The target was the N-acetyltransferase ycf52 from Cyanophyceae.

Target sequence: MFSSSESSSSSSCQVEYEGYEGGGEESVSLNSRPSSSNNGRIFFSTDRDIDLYELEELCNAVGWSRRPLRKVKKAIQYSFLVVSMWQIRGNQRRLIGFARATSDHAFNATLWDVVVHPDFQNKGMGKALMKFIIKKLRSDDISNITLFADPHVVDFYRNLGFISDPEGIKGMFWYPD

Starting minibinder sequence: SEEEILERFLEELEQLFRDFDDNLEFAREFFKDNGGDEEDFEEYLEELPEFFGELFERIFENFLEDLEEAR

A model of the two together, with the target as the first chain:
Amino acid sequence: MFSSSESSSSSSCQVEYEGYEGGGEESVSLNSRPSSSNNGRIFFSTDRDIDLYELEELCNAVGWSRRPLRKVKKAIQYSFLVVSMWQIRGNQRRLIGFARATSDHAFNATLWDVVVHPDFQNKGMGKALMKFIIKKLRSDDISNITLFADPHVVDFYRNLGFISDPEGIKGMFWYPD
Amino acid sequence: SEEEILERFLEELEQLFRDFDDNLEFAREFFKDNGGDEEDFEEYLEELPEFFGELFERIFENFLEDLEEAR
């Protein structure tokens, strides 16, 4: 994010999620222990009714530039699937991750805005979020799942089974003059 | 129409139940992969309906509001 310019795509699949090699050994309960804080349970939802201010706070926490909320709302509306990841502690719930996919509902889906709050990175949460959204897309008989990864997170996605530049296929981008 | 409102509500419920099942499967796999305590898994099972229950309540309230506006 930091080196990304003012513009290209606020929807790139950049996650502040490097160095996740799974070496850590704490007895990590599904229910409990993101390292940084507190007892809380992690749940996923595909509900689109998400507080846009909370979503943008999550994105800002990973260093993304602010985006116009009107465009964020529109992006969610036209996404084939959104997945939000929540930490629940007693009566409090906190948005700690998000991903969305655009699709033709048949052949292709593309992942966008994959983000995990810094307090929850390097604890398996990004992998869990990705597995959840991939499973949802596969259950809808989508043939291909693609994304655009910043260089520093390529290995993260490769460990999930994504192939960079298969058979030399390249992403090509058009920018206005 | 009330029929369209009902159809949307039923679709949202189906999505909610699918999400419930997918969270359960995620929890079971994560717990299995990490050798988790069965007591922790049982606690997750107790909290899962509470999380989705809150979502159901909002979905149902929106449905009732939509029906009232359609009259």
């Amino acid at each position: 994010m930091f080196s990304s310019s003012e513009s290209s795509s606020s929807s790139s699949c950049q996650v502040e999620y490097e160095g996740y090699e799974g070496g850590g050994e704490e007895s990590v309960s599904l229910n409990s222990r993101p390292s940084s804080s507190n007892n809380g349970r992690i749940f996923f939802s595909t509900d689109r009714d998400i507080d846009l201010y909370e979503l943008e706070e999550l994105c800002n926490a990973v260093g993304w530039s602010r985006r116009p909320l009107r465009k964020v709302k529109k992006a969610i509306q036209y996404s084939f699937l959104v997945v939000s990841m929540w930490q629940i502690r007693g009566n409090q719930r906190r948005l700690i991750g998000f991903a969305r996919a655009t699709s033709d509902h048949a052949f292709n889906a593309t992942l966008w805005d994959v983000v995990v709050h810094p307090d929850f990175q390097n604890k398996g949460m990004g992998k869990a979020l990705m597995k959840f959204i991939i499973k949802k897309l596969r259950s809808d008989d989508i043939s291909n799942i693609t994304l655009f990864a910043d260089p520093h997170v390529v290995d993260f996605y490769r460990n999930l089974g994504f192939i960079s530049d298969p058979e030399g296929i390249k992403g090509m981008f058009w920018y206005p003059d | 129409s009330e029929e369209e409102i009902l159809e949307r509500f039923l679709e949202e419920l189906e999505q909610l139940f699918r999400d419930f099942d997918d969270n359960l499967e995620f929890a079971r796999e994560f717990f299995k992969d990490n050798g988790g305590d069965e007591e922790d898994f049982e606690e997750y099972l107790e909290e899962l309906p509470e999380f989705f229950g809150e979502l159901f309540e909002r979905i149902f309230e929106n449905f009732l509001e939509d029906l009232e506006e359609a009259r």

All structures and binding effects here are computed estimates that only experiments could confirm.

The first mutant was N23→F + F52→Y + N62→Q. Binder N23 had rested against target F44 and hydrogen-bonded to its backbone, while F52 and N62 only grazed target F44 and D49. Predicted binding fell sharply, and the starting design remained the template, the best design so far. No reliable bound arrangement emerged. Phenylalanine cannot supply asparagine's side-chain hydrogen bond, which made N23→F a plausible culprit.

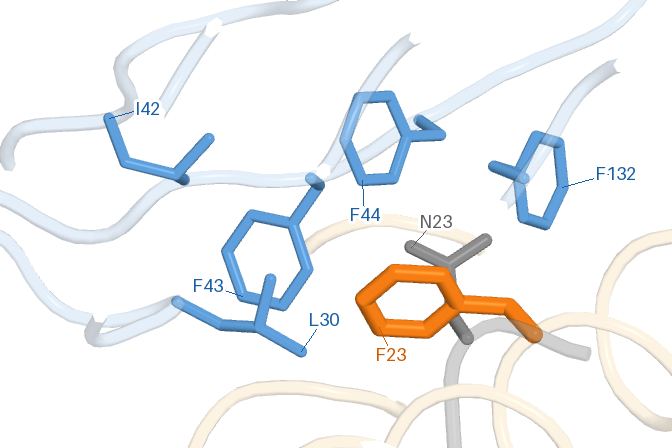
N23→F near target L30, I42, F43, F44 and F132, with the old side chain gray, the new one orange and target residues blue. Only one of the repeated predictions is pictured each time, with dashes for its possible hydrogen bonds; the text counts only contacts that most of the models share.

Next came E25→P + E43→M + E47→D. Binder E25 had formed a salt bridge with target K135, and E43 and E47 with target R41. Carrying these edits, the binder was predicted to bind worse than the template. D47 kept its bridge, but M43 traded charge pairing for packing and a backbone hydrogen bond, and P25 hardly reached K135. Proline also disrupts helices, so it may have unsettled the first helix.

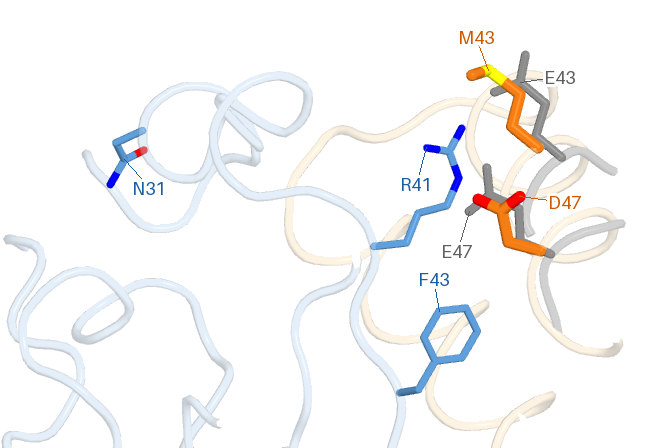
E47→D and E43→M near target N31, R41 and F43.

In R18→Q + D19→E + E25→D, the best-connected residue was binder D19, which had hydrogen-bonded to target T46 and paired with K136. R18 had only brushed K136, and E25 had paired with K135. The result was a steep decline in predicted binding. Q18 and D25 behaved like their predecessors, whereas E19 bonded to target S45 and T46 but lost the K136 bridge. Glutamate's extra carbon may have put the charge out of position.

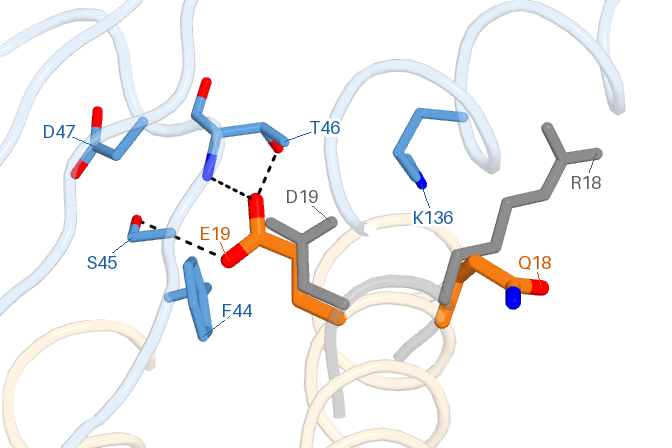
D19→E and R18→Q near target F44, S45, T46, D47 and K136.

D19→N + F30→Y changed the same aspartate, along with a ring that had lain against target V28 and L30. Modelled binding worsened. Y30 kept that packing, and N19 hydrogen-bonded to target T46 and K136, but without the salt bridge or the bond to T46's backbone. Since asparagine is about the size of aspartate, this suggested that charge mattered too, although Y30 could have contributed.

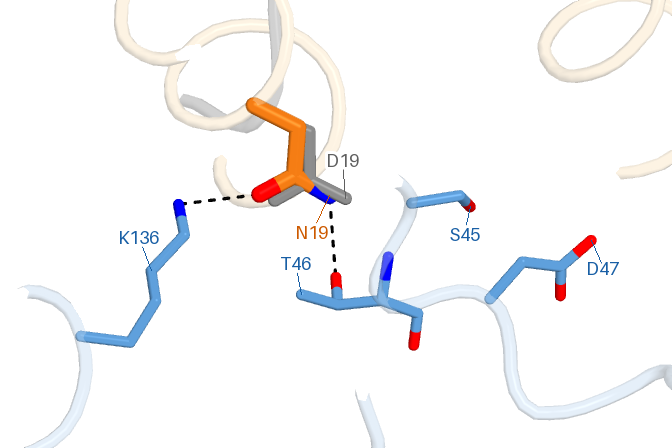
D19→N near target S45, T46, D47 and K136.

The next mutant was Q15→S + D22→E + A27→G. Binder Q15 had hydrogen-bonded to target T46, D22 had sat against F132 while bridging K135 and K136, and A27 had skimmed L30. This binder was expected to bind less well than the template. S15 kept the hydrogen bond, E22 lost the K135 bridge, and G27 made no lasting contact. Either the longer acid or glycine's loosening of the helix might have been responsible.

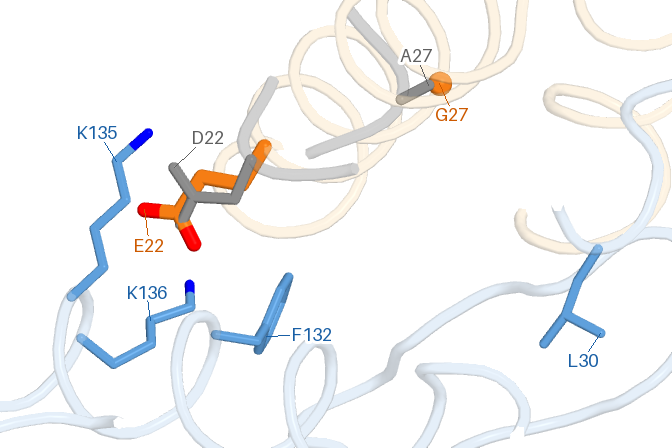
D22→E and A27→G near target L30, F132, K135 and K136.

Y44→W replaced a tyrosine on the second helix that had leaned on target N31 and F43. It brought an improvement in predicted binding and became the template. W44 packed against target L30, R41 and F43 and hydrogen-bonded to the backbone of I42. Tryptophan offers a broad ring with an NH donor, which probably suited a strand presenting both greasy side chains and accessible backbone. The gain came even though binder D22 lost its bridge to target K135.

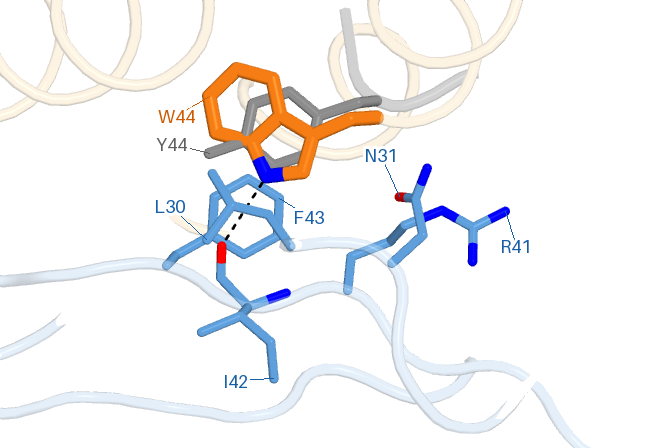
Y44→W near target L30, N31, R41, I42 and F43.

In F26→W + I59→Q, binder F26 had by then been touching target L30, F44, A128, K131 and F132, while I59 had no stable contact. Computed binding improved, and both edits were carried forward. W26 settled against target I42, F44 and A128, and Q59 hydrogen-bonded to target D47, which binder L55 now also touched. The larger ring may have filled the hydrophobic patch between strand and helix better, but the new polar contact could equally have helped.

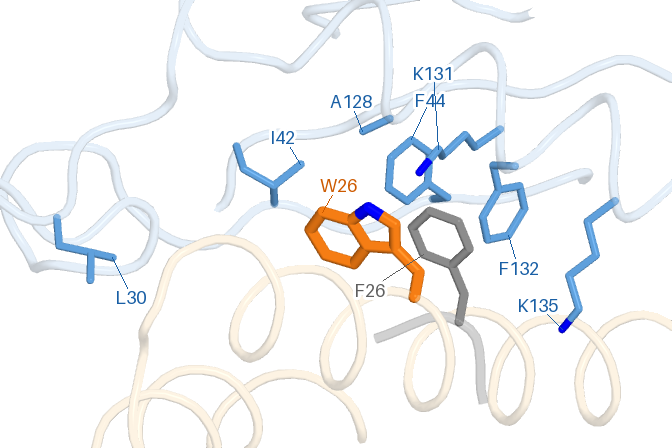
F26→W near target L30, I42, F44, A128, K131, F132 and K135.

Q15→S + E42→Q + P49→E altered peripheral positions: binder Q15 now only grazed target T46, and the other two had no regular partner. The mutant was predicted to bind worse than the template. S15 hydrogen-bonded to T46, while Q42 and E49 stayed out of contact. However, binder W44 lost its bond to target I42, and F30 left target M125. Replacing the proline may have reshaped the second helix, though the contacts gave no firm explanation.

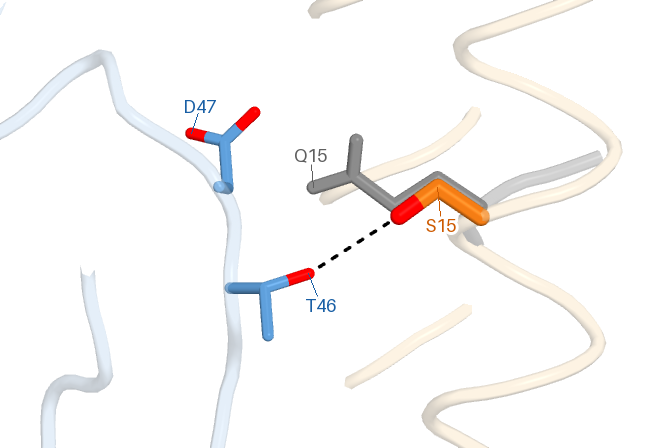
Q15→S near target T46 and D47.

Q15→S + D22→L combined the same serine with a change to the aspartate that lay against target F132 and again bridged K135 and K136. What followed was a decline in modelled binding. S15 bonded to target T46, and L22 packed against F132 and both lysines but could not pair with their charges. Hydrophobic contact was apparently a poor substitute for an acid here.

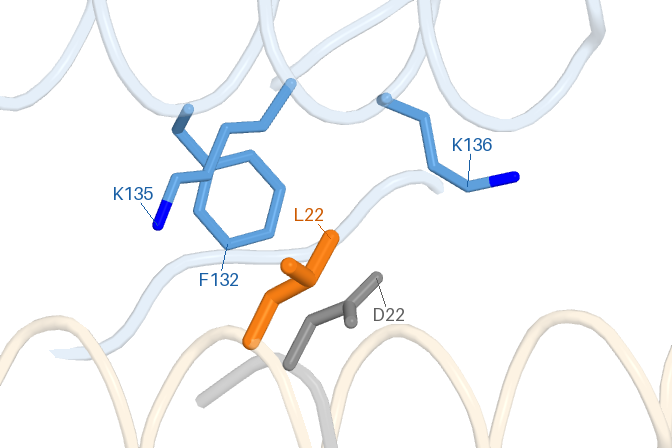
D22→L near target F132, K135 and K136.

F30→H + R58→Y touched both helices. Binder F30 had been resting on target P34 and M125, and R58 had formed salt bridges with target D47 and D49, despite lying near the positive R93. Predicted binding worsened greatly. H30 lost steady contact, Y58 kept only packing and a hydrogen bond with D49, and binder L55 and Q59 came away from D47. Both changes could have hurt, one by making a hydrophobic contact more polar and the other by removing the counter-charge for an acidic loop.

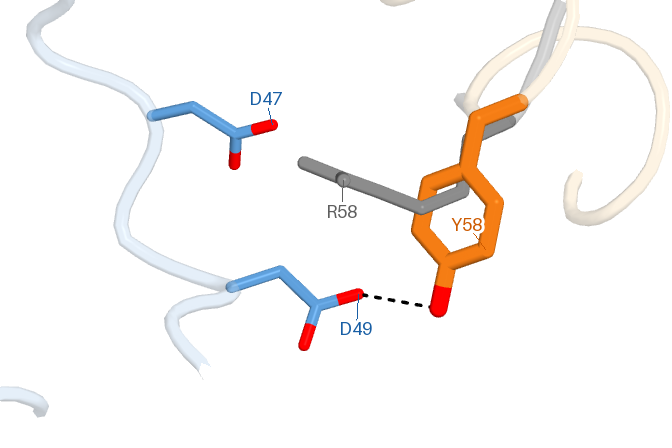
R58→Y near target D47 and D49.

F51→Y added a hydroxyl to a ring that had nestled among target F43, S45, W86, I88 and R93. With this edit alone, the binder was expected to bind far worse than the template. Y51 retained only F43 and I88, and binder L55 and Q59 again lost target D47. The pocket probably had neither room nor a partner for the hydroxyl, so the ring shifted and disturbed contacts further along the helix.

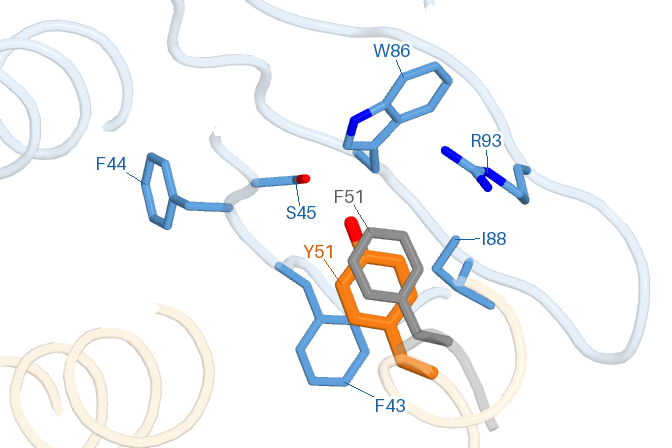
F51→Y near target F43, F44, S45, W86, I88 and R93.

In G35→I + E46→Q + F52→L, binder G35 had sat in the connecting loop without a steady target contact, E46 had paired with target R41, and F52 had brushed target F44. The outcome was a large drop in computed binding. None of the new residues held a contact with the target, and binder F30 left target M125. The cause may have lain within the binder, since glycine allows turns that isoleucine resists and F52 may have supported the packing of the helices.

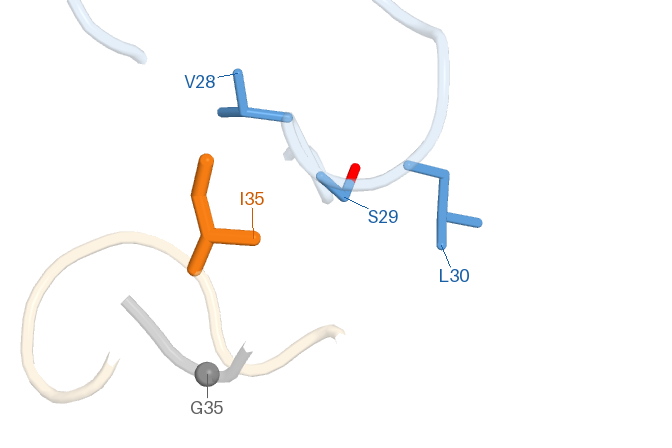
G35→I near target V28, S29 and L30.

E46→F changed only that glutamate paired with target R41. Predicted binding held about level, and the template was kept. F46 found no lasting partner, while binder E43 took up a bridge to R41. The charge at position 46 thus seemed dispensable, perhaps because neighbouring acids could cover for it, which made E46→Q an unlikely cause of the previous drop.

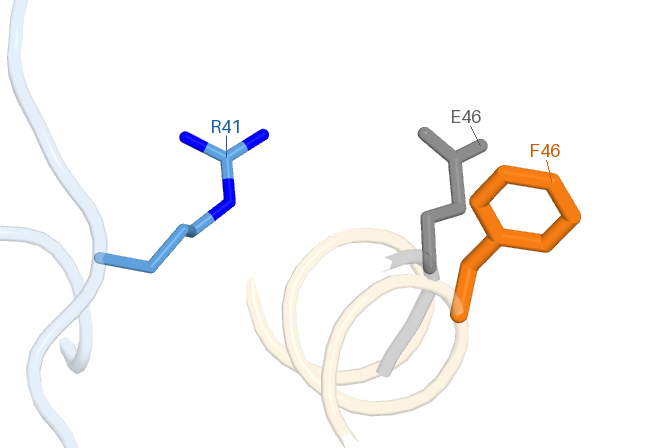
E46→F near target R41.

L48→F + F52→V enlarged a residue that had packed against target F43 and shrank the one skimming target F44. The mutant was modelled as binding much worse than the template. F48 reached target I42, F43 and I88, and V52 touched F43, but the binder shifted on the target, and W44 lost both its bond to I42 and its packing against F43. The bulkier F48 may have displaced it. Every mutant that replaced F52 had also fared very poorly, though none changed it alone.

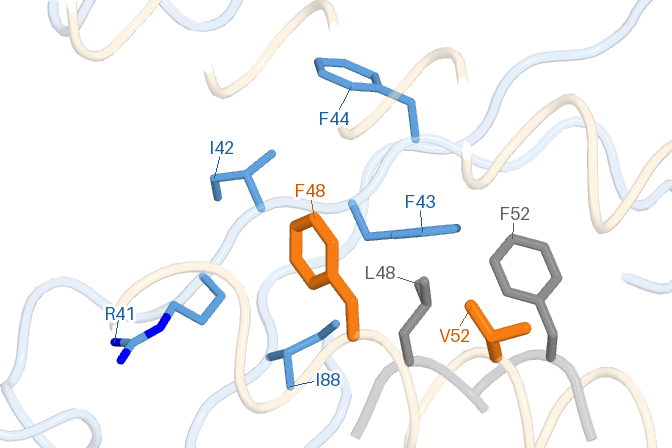
L48→F and F52→V near target R41, I42, F43, F44 and I88.

N23→W + N34→Y put aromatic rings in place of the asparagine bonded to target F44's backbone and another that had rested on target V28. Predicted binding fell steeply, and no dependable bound arrangement was found. The same had happened with N23→F, suggesting that position 23 needed a small polar side chain, although neither ring was tried in isolation.

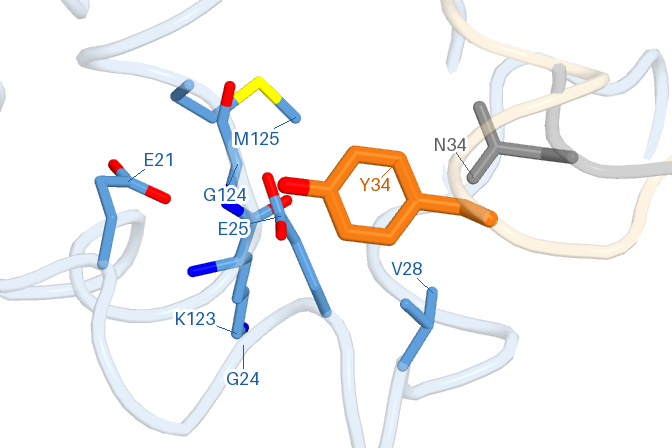
N34→Y near target E21, G24, E25, V28, K123, G124 and M125.

Q15→S + F31→L + L55→I made milder changes. Binder Q15 had grazed target T46, F31 had lain against target P34 and S35, and L55 against target D47. Computed binding improved, and this mutant became the template. L31 now packed against target L30, while S15 and I55 kept much the same contacts as before. Leucine may have fitted that loop better, but the credit could not be assigned. Q15→S had also appeared in mutants that did worse, so its own effect remained unclear.

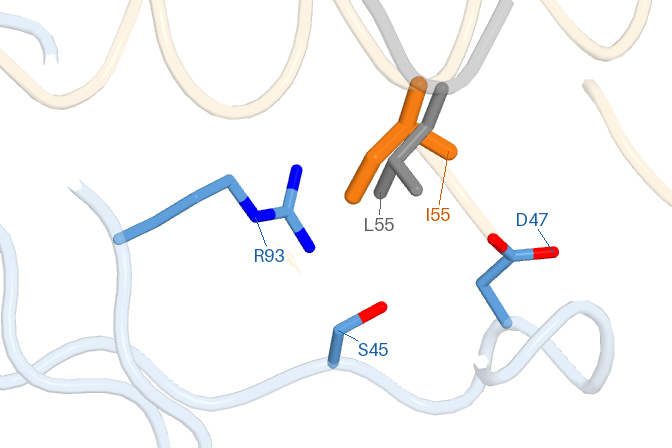
L55→I near target S45, D47 and R93.

D19→H + E47→R removed the acid that held target T46 and K136, and the one that paired with target R41 while resting on F43. The binder was predicted to bind far worse than the template. H19 scarcely reached T46, R47 placed a positive charge beside R41, and binder W26 and F30 came off target L30. Lost anchoring and charge repulsion probably both contributed.

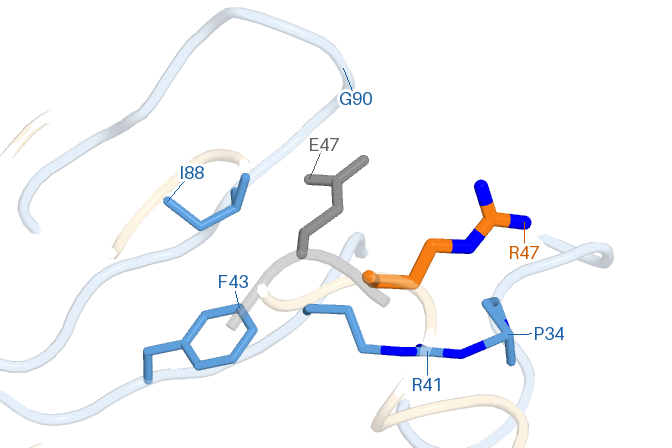
E47→R near target P34, R41, F43, I88 and G90.

The best design overall carried Q15→S + F26→W + F31→L + Y44→W + L55→I + I59→Q. It was predicted to bind far better than the start, with a confidently modelled interface.

Final sequence: SEEEILERFLEELESLFRDFDDNLEWAREFLKDNGGDEEDFEEWLEELPEFFGEIFERQFENFLEDLEEAR

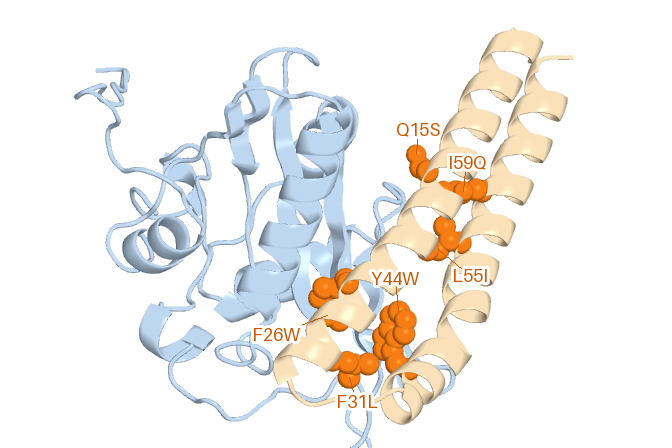
The whole final complex, with the target pale blue, the binder pale orange and the side chains that differ from the start as orange spheres.

The predictions favored a binder that covered the target's R41–S45 strand with well-fitted hydrophobic side chains. The clearest evidence was for tryptophan at binder position 44, packing and bonding to the strand's backbone, and for phenylalanine at 51, beside target W86 and I88. The best design also had W26 against target F44 and A128, L48 against target F43, and F30 and L31 against target L30.

Around that core, the models favored polar and charged partners: N23 for target F44's backbone, D19 for target T46 and K136, D22 for target K135 and K136, an acid at 47 for target R41, and R58 and Q59 for the target's acidic D47–D49 loop. Position 46 appeared tolerant. The predictions argued most directly against a hydroxyl at 51. Less certainly, because the edits came in groups, they disfavored rings at 23 or 48, replacing D19 or D22, a positive charge facing target R41, proline or glycine in the first helix, and changes to G35, P49 or F52, which may have held the binder in shape.